# A nanobody against the stress response protein NhaX

The target is NhaX, a stress response protein from Bacillota; the sequence shown may be one domain of it. The nanobody's site is a mostly helical surface with a few loop residues.

Target sequence: MDVKKMVVAYDGSAGSHKALVWAVDLAARLGSNVVVVSVVKPPEFSSSIDEVDEWYEDGEKQYQPLLEQAAAYGEDQGVSLQTEILKGHPAESLIRYASDRKADLIVMGTRGMGGFKSLIIGSVAQKVVTYAKVSVVVVK

Starting nanobody: QVQLQESGGGLVQPGGSLRLSCAASGDIRSLFNMGWYRQSPGKQRELVATIFQDGFTLHVYSVKGRFTISRENAKNAWYLQMNSLKPEDTGVYYCHALRPDGSQSWGQGTQVTVSS

Co-folded model of the target and the binder:
């Protein structure tokens, strides 16, 4: 098995920080490429296309500087690190992206920003582990 | 908007230590994260360290083990303890704050010079 490309799910939560550090450390050892991915969820309410466009633009503005920090962390360790912001539901978007880009591994935390403290594994991680066609690492 | 002011820079010999401070004009508990960047002569500004609200710290590899970021919520301040300084650490150090909406605030910068 040759791990050439990793996809890291990253939203700035405690779990996602751990996933980022874990993936970058591994990639530095293996010479792997890393793509750090954030997903902007669709709005719960929308009456127009203009409101949906603004929602996604605001989400992108929120994630962009966070992803720039992640890229800087990887580059300082000599890891080729790219970033992507996806639009859609997190689990489905991650699974599709990883398959379309022929990733060898998805790396993620146990919970995201919206995860309940009492859950051992959040709903996004459960779906990704269940339905992804590539290997998944859930970092505690 | 949060206004930021750095202090603690200066001239130091290799192997020495400095402690940088960043004072914020508002409640730092409202920030998403806070951190330090540096700009060496002829280079782009680069990340040094970040601290998140849950206490997680991220130090870039080149400073890991030598630099430590910390914060004091009661004083609306965060710090960079810089030990075992090297000439390559020379540069202008900026404190940085990221808000939940993605907006950013920067300090004016403080010079750190490491030379014999």
């Amino acid at each position: 098995m040759d791990v050439k490309k990793m996809v890291v799910a990253y939203d700035g939560s405690a779990g996602s920080h751990k996933a980022l550090v874990w993936a970058v450390d591994l990639a530095a050892r293996l010479g792997s490429n890393v793509v750090v991915v954030s997903v902007v969820k669709p709005p719960e309410f929308s009456s127009s296309i203009d409101e949906v466009d603004e929602w996604y633009e605001d989400g992108e503005k929120q994630y962009q500087p966070l992803l720039e920090q992640a890229a800087a962390y990887g580059e300082d360790q000599g890891v080729s690190l790219q970033t992507e912001i996806l639009k859609g539901h997190p689990a489905e978007s991650l699974i599709r992206y990883a398959s379309d880009r022929k990733a060898d591994l998805i790396v993620m935390g146990t919970r995201g920003m919206g995860g309940f403290k009492s859950l051992i594994i959040g709903s996004v991680a459960q779906k990704v582990v269940t339905y992804a066609k590539v290997s998944v690492v859930v970092v505690k | 908007q949060v206004q930021l002011q750095e202090s603690g820079g200066g001239l130091v010999q290799p192997g020495g230590s400095l402690r940088l401070s960043c004072a914020a004009s508002g409640d730092i508990r409202s920030l998403f994260n806070m951190g330090w960047y540096r700009q060496s002569p002829g280079k782009q500004r680069e990340l040094v360290a970040t601290i998140f609200q849950d206490g997680f710290t991220l130090h870039v590899y080149s400073v890991k083990g030598r630099f430590t970021i910390s914060r004091e919520n009661a004083k609306n301040a965060w710090y960079l303890q810089m030990n075992s300084l090297k000439p390559e650490d020379t540069g202008v150090y900026y404190c940085h704050a990221l808000r939940p909406d993605g907006s950013q605030s920067w300090g004016q910068g403080t010079q750190v010079t490491v030379s014999s």

Numbering runs sequentially along each chain and follows no antibody scheme. The site takes in target residues from Y10 to V21 and from K61 to Q77. At the start, the binder's CDR2 meets target H17, L66 and Y73, its CDR1 meets L66 and Q69, and its CDR3 meets P65. Its framework reaches target Q69, A72, D76 and Q77.

All structures and binding outcomes here are computed, and none comes from an assay. Each step edits the template, meaning the best design so far, and is compared with it.

## CDR2 and the tip of CDR3

Q: In step 1, could you please tell me whether the variant with F56L and D101R loses or gains affinity relative to the template?

A: It is predicted to lose much of its affinity. Binder F56 rests on target H17, while binder D101 only grazes target K61 and Q62. The variant cannot be placed reliably, so its contacts are unknown. Losing the ring may matter, as may a positive charge near K61, but neither edit is isolated. The starting design remains the template.

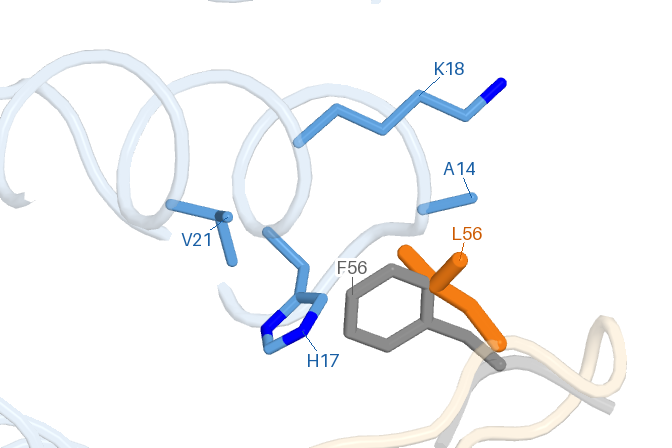
F56L beside target A14, H17, K18 and V21, with the old side chain gray, the new one orange and the target's residues blue. Dashes in these pictures mark polar contacts in a single prediction; the text counts only contacts that most of the models share.

Q: For step 2, does L58N hurt or help binding to the target?

A: It hurts predicted binding badly, and the edit is dropped. Binder L58, in CDR2, lies against target Y73. With asparagine, no dependable pose emerges. A polar amide is probably a poor substitute for a hydrocarbon against that ring.

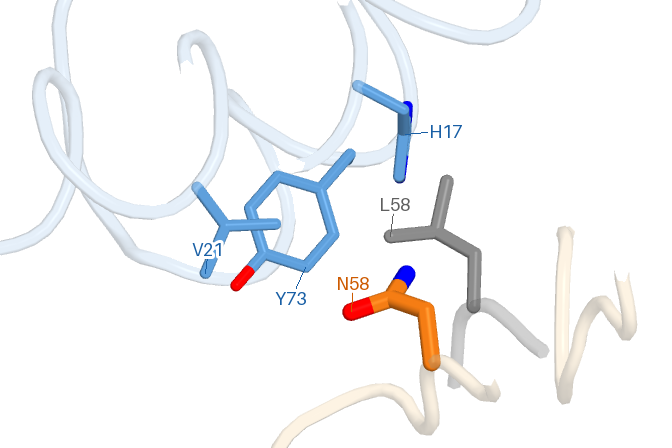
L58N with target H17, V21 and Y73.

Q: How does L58K change binding in step 3?

A: It sharply erodes predicted binding, so L58 stays. Again the complex is uncertain. Lysine offers target Y73 some hydrocarbon, but it is flexible and charged. Together with asparagine, it suggests that this spot prefers a nonpolar partner.

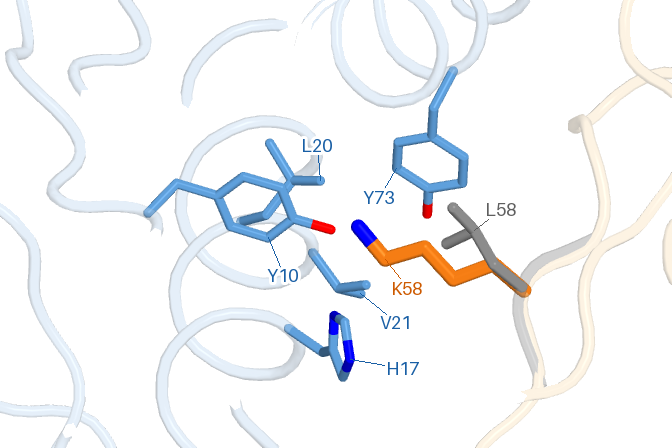
L58K laid onto the earlier design's pose, near target H17, V21 and Y73.

## CDR3 and CDR1 along the target helix

Q: Is the effect of G102D on affinity in step 4 positive, negative or null?

A: The predicted effect is strongly negative, and the template stands. Binder G102, in CDR3, brushes target K61, Q62 and P65. Aspartate leaves no trustworthy pose. Such light contacts do not explain the loss, though the loop may need glycine's small size or backbone freedom.

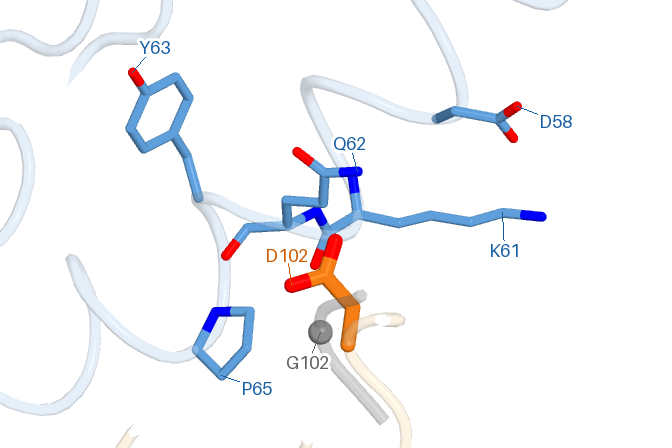
G102D laid onto the earlier design's pose, near target K61, Q62 and P65.

Q: A quick one for step 5: does L98F make the nanobody bind better?

A: No, it is predicted to bind far worse, and L98 is kept. This CDR3 leucine sits against target P65, whereas the phenylalanine variant has no clear placement. Both side chains are hydrophobic, so the bulk or flat shape of the ring is the likelier problem.

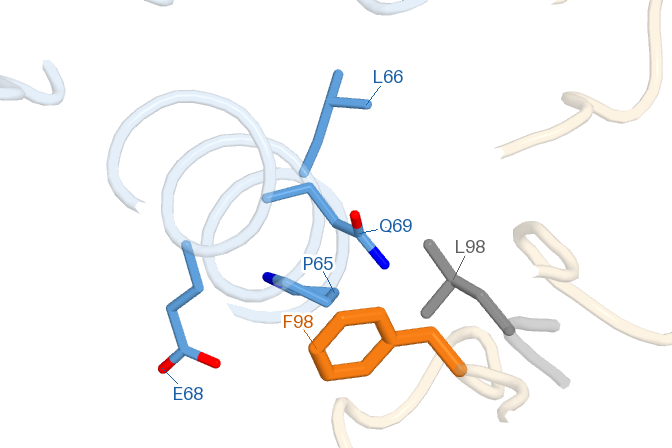
L98F with target P65, L66, E68 and Q69.

Q: Step 6 combines N33H and P100L. Would you kindly say whether this variant loses or gains affinity?

A: It loses heavily in predicted affinity, and neither edit is kept. Binder N33, in CDR1, hydrogen-bonds to target Q69, and binder P100, in CDR3, skims target Q62. The new contacts cannot be read with confidence. Histidine might spoil the hydrogen bond, or losing proline might loosen the loop.

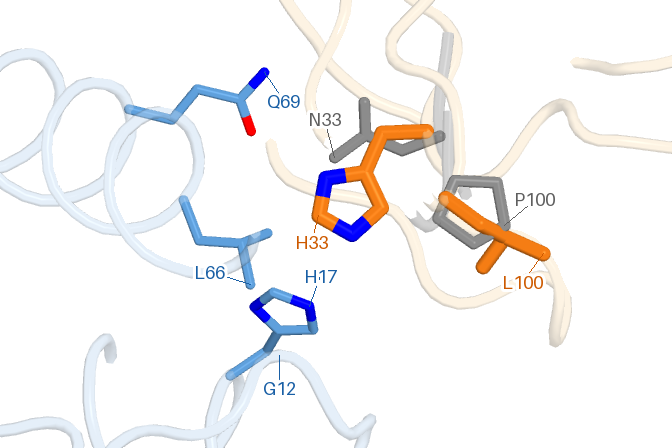
N33H and P100L with target G12, H17, L66 and Q69.

## Around target H17 and L66

Q: Does F56N hurt or help binding in step 7?

A: It is expected to hurt severely, so the template is unchanged. The binder gives up the ring that lies on target H17, and no credible pose results. This edit comes alone, which shows that position 56 matters in its own right, probably because a small amide cannot cover the same surface.

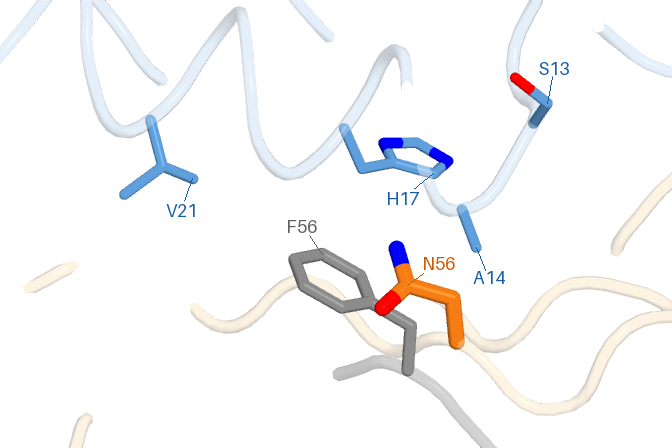
F56N with target S13, A14, H17 and V21.

Q: Briefly, how does F52L change binding in step 8?

A: It greatly erodes modelled binding and is discarded. Binder F52, in CDR2, touches both target H17 and L66, bridging the two stretches of the site. The leucine variant has no reliable pose. It keeps the hydrophobic character but may lack the ring's reach and flat face.

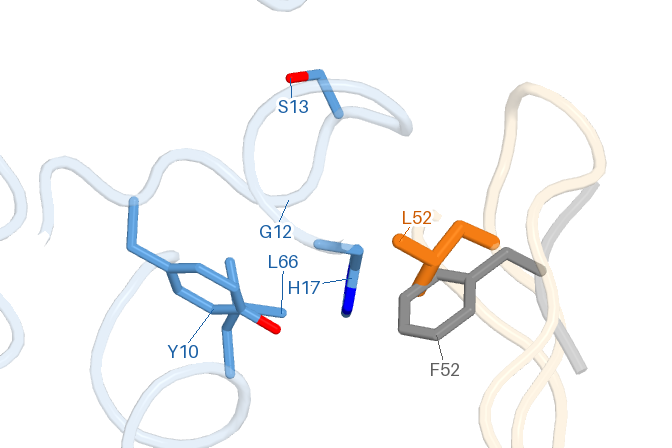
F52L with target Y10, H17 and L66.

Q: In step 9, is the effect of F56H on affinity positive, negative or null?

A: It is about null in the prediction, and F56 stays. The binder, however, adopts a different pose, in which its residue 56 leaves target H17 and only just reaches target D76. The tie is therefore no evidence that histidine can do phenylalanine's job in the original arrangement.

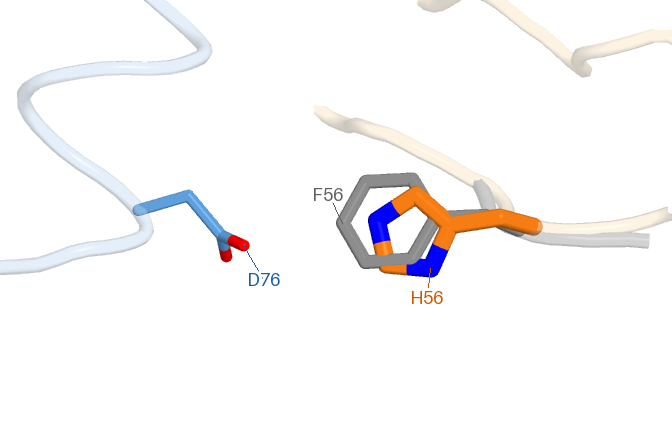
F56H near target D76, with the old binder laid onto the new pose.

Q: Quickly, for step 10: does F32I make the nanobody bind better?

A: Yes, predicted binding goes up, and this variant becomes the template. Binder F32, in CDR1, presses against target L66. Isoleucine touches it only lightly, but binder L98 now packs against L66 as well as P65. The smaller side chain may let CDR3 settle closer, so the benefit could arise away from the edited position.

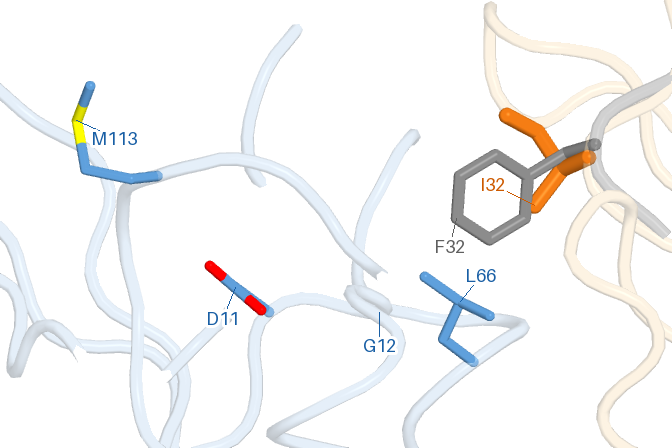
F32I with target D11, G12, L66 and M113.

Q: For step 11, could you please say whether F56Y loses or gains affinity relative to the new template?

A: It is predicted to lose a great deal, and the edit is set aside. Tyrosine keeps the contact with target H17 and adds one with target K18, while binder F52 loses its contact with target L66. These shifts do not clearly explain so large a drop. The added hydroxyl may be poorly accommodated.

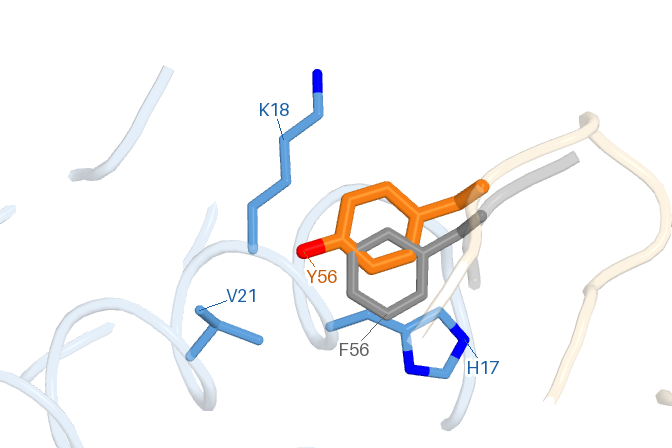
F56Y with target H17, K18 and V21.

Q: Do N33S and D54Q, made together in step 12, hurt or help binding?

A: Neither: predicted binding is about the same, and the template stays. Binder S33 hydrogen-bonds to target Q69, as asparagine does. In CDR2, binder D54 only grazes target A14 and H17, whereas Q54 hydrogen-bonds to the backbone of target G12. Relative to the template, binder F56 gains contact with target K18 and binder Q104 with target P65, but the binder's framework Y37 loses its hydrogen bond to Q69. The gains and the loss may cancel.

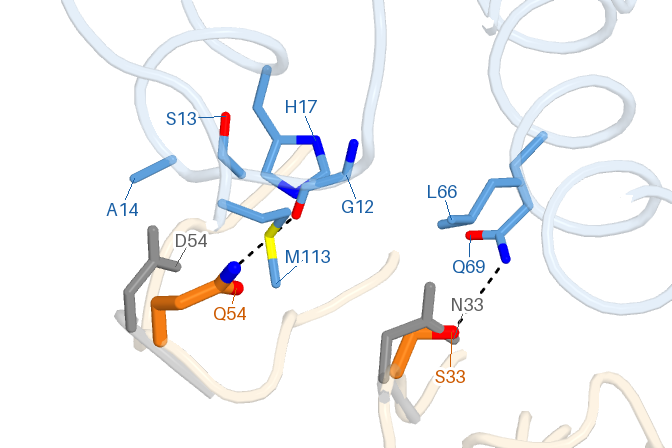
D54Q and N33S with target G12, A14, H17 and Q69.

Q: Step 13 tries F52L on the template carrying I32. In short, how does binding change?

A: Predicted binding erodes steeply, and F52 is retained. Here too the ring spans target H17 and L66, and leucine leaves the pose unresolved. The preference for phenylalanine holds with either F32 or I32 in the binder.

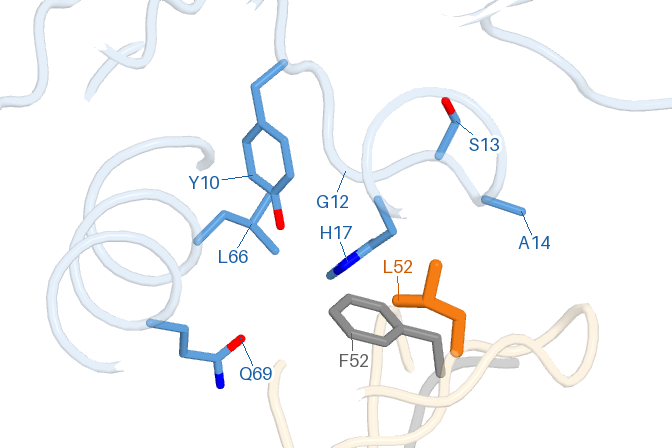
F52L with target Y10, H17, L66 and Q69.

## The CDR2 and CDR3 contacts

Q: Is the joint effect of F56L and D101F in step 14 positive, negative or null?

A: The computed effect on affinity is very negative, and both edits are dropped. Binder F56 covers target H17, and binder D101 sits at the fringe of target K61 and Q62. The variant yields no convincing complex. A new ring in CDR3 does not appear to make up for the one removed from CDR2.

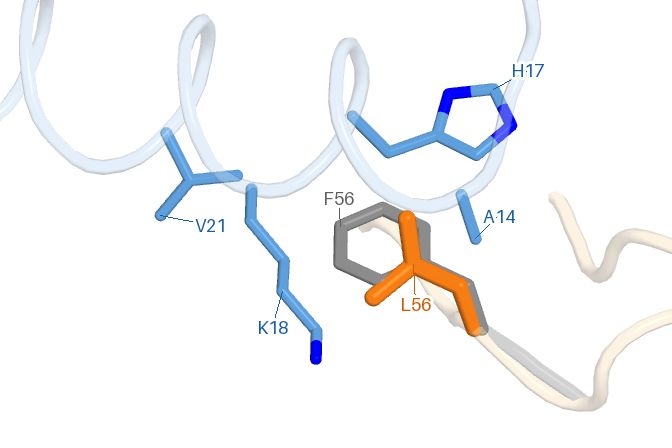
F56L laid onto the earlier design's pose, with target A14, H17, K18 and V21.

Q: A quick question for step 15: do F56L and D101L make the nanobody bind better?

A: No, it is expected to bind far worse, and the template stands. With no dependable pose, the fate of the contacts at target H17, K61 and Q62 is unknown. F56L fares badly alongside arginine, phenylalanine or leucine at binder position 101. That points toward F56L, although every pairing also removes D101.

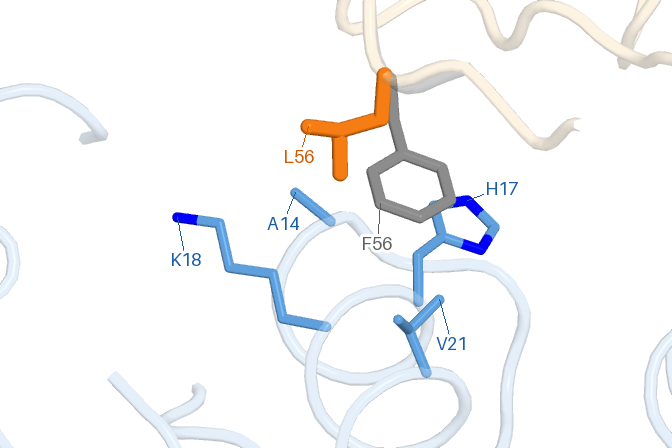
F56L near target A14, H17, K18 and V21, overlaid on the earlier design's pose.

Q: In step 16, would you kindly tell me whether the variant with L58Y and H59V loses or gains affinity?

A: It loses much of its predicted affinity and is not carried forward. Binder L58 leans on target Y73, which its CDR2 neighbour H59 scarcely meets. The variant's placement is uncertain. Tyrosine may be too bulky or polar for a spot that suits leucine, but H59V could share the blame.

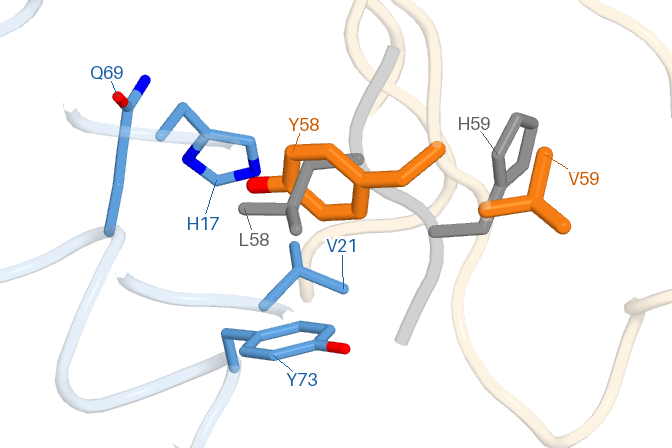
L58Y and H59V with target H17, V21, Q69 and Y73.

Q: Do L98Q and G102A hurt or help binding in step 17?

A: They hurt modelled binding greatly, and neither is adopted. Binder L98 rests on target P65 and L66, and binder G102 skims target K61, Q62 and P65. The variant has no settled pose. A polar amide may suit the nonpolar patch poorly, or even alanine may crowd the loop; this step cannot separate the two.

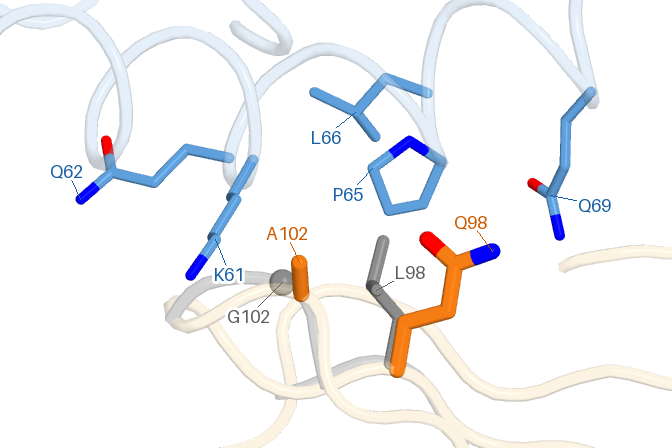
L98Q and G102A with target K61, Q62, P65 and L66.

## CDR1 and CDR2 near target A14 and L66

Q: How do I32R and D54E change binding in step 18?

A: They boost predicted binding, and the variant becomes the template. Binder R32 packs against target L66, which I32 only brushes, plausibly using the hydrocarbon part of its long side chain. Binder E54 lies against target A14 and hydrogen-bonds to target H17, both of which D54 hardly reaches. Glutamate's extra carbon probably closes that gap. Binder F56 also gains contact with target K18, while binder F52 loses target L66. Those two shifts accompany F56Y as well, so they alone do not decide the outcome. Neither edit can be credited separately.

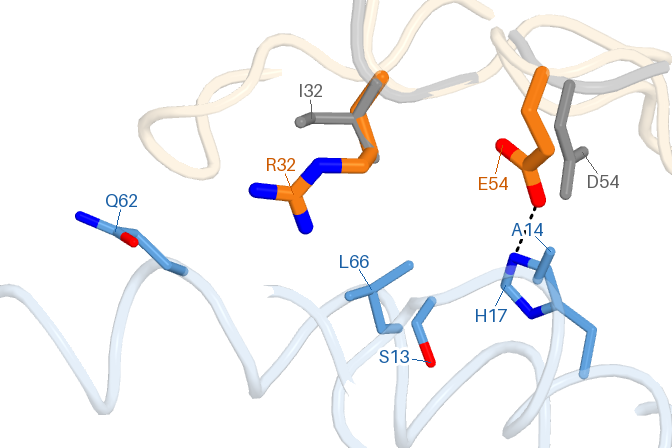
D54E and I32R with target A14, H17 and L66.

## The whole interface

The best design is the one from step 18. It differs from the start by F32R and D54E, is predicted to bind far better, and has a confidently modelled interface.

Final nanobody: QVQLQESGGGLVQPGGSLRLSCAASGDIRSLRNMGWYRQSPGKQRELVATIFQEGFTLHVYSVKGRFTISRENAKNAWYLQMNSLKPEDTGVYYCHALRPDGSQSWGQGTQVTVSS

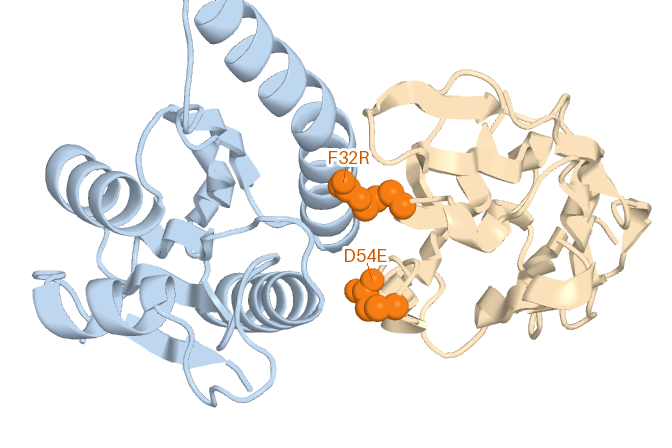
The whole final complex, with the target pale blue, the binder pale orange and the side chains that differ from the start as orange spheres.

The predictions favor a binder with closely fitted nonpolar side chains at four positions: F52 on target H17, F56 on target H17, K18 and V21, L58 on target Y73, and L98 on target P65 and L66. Beside these, they favor the pairing of binder R32, against target L66, with E54, which reaches target A14 and H17.

Binder N33 and Y37 supply hydrogen bonds to target Q69, and serine at 33 can also make that bond. In the framework, binder L47 meets target Q69 and A72, while V60, Y61 and S62 gather around target D76. No step edits these framework contacts, or binder E46, whose negative charge lies close to that of D76, so their preferences are untested.

The predictions disfavor leucine at binder position 52, asparagine or tyrosine at 56, asparagine or lysine at 58, phenylalanine at 98 and aspartate at 102. Every variant with a CDR3 edit fares much worse, though most carry a second edit. Overall, they favor keeping the two CDR2 phenylalanines, the two leucines and the CDR3 loop intact, and tuning side-chain size and reach at positions 32 and 54.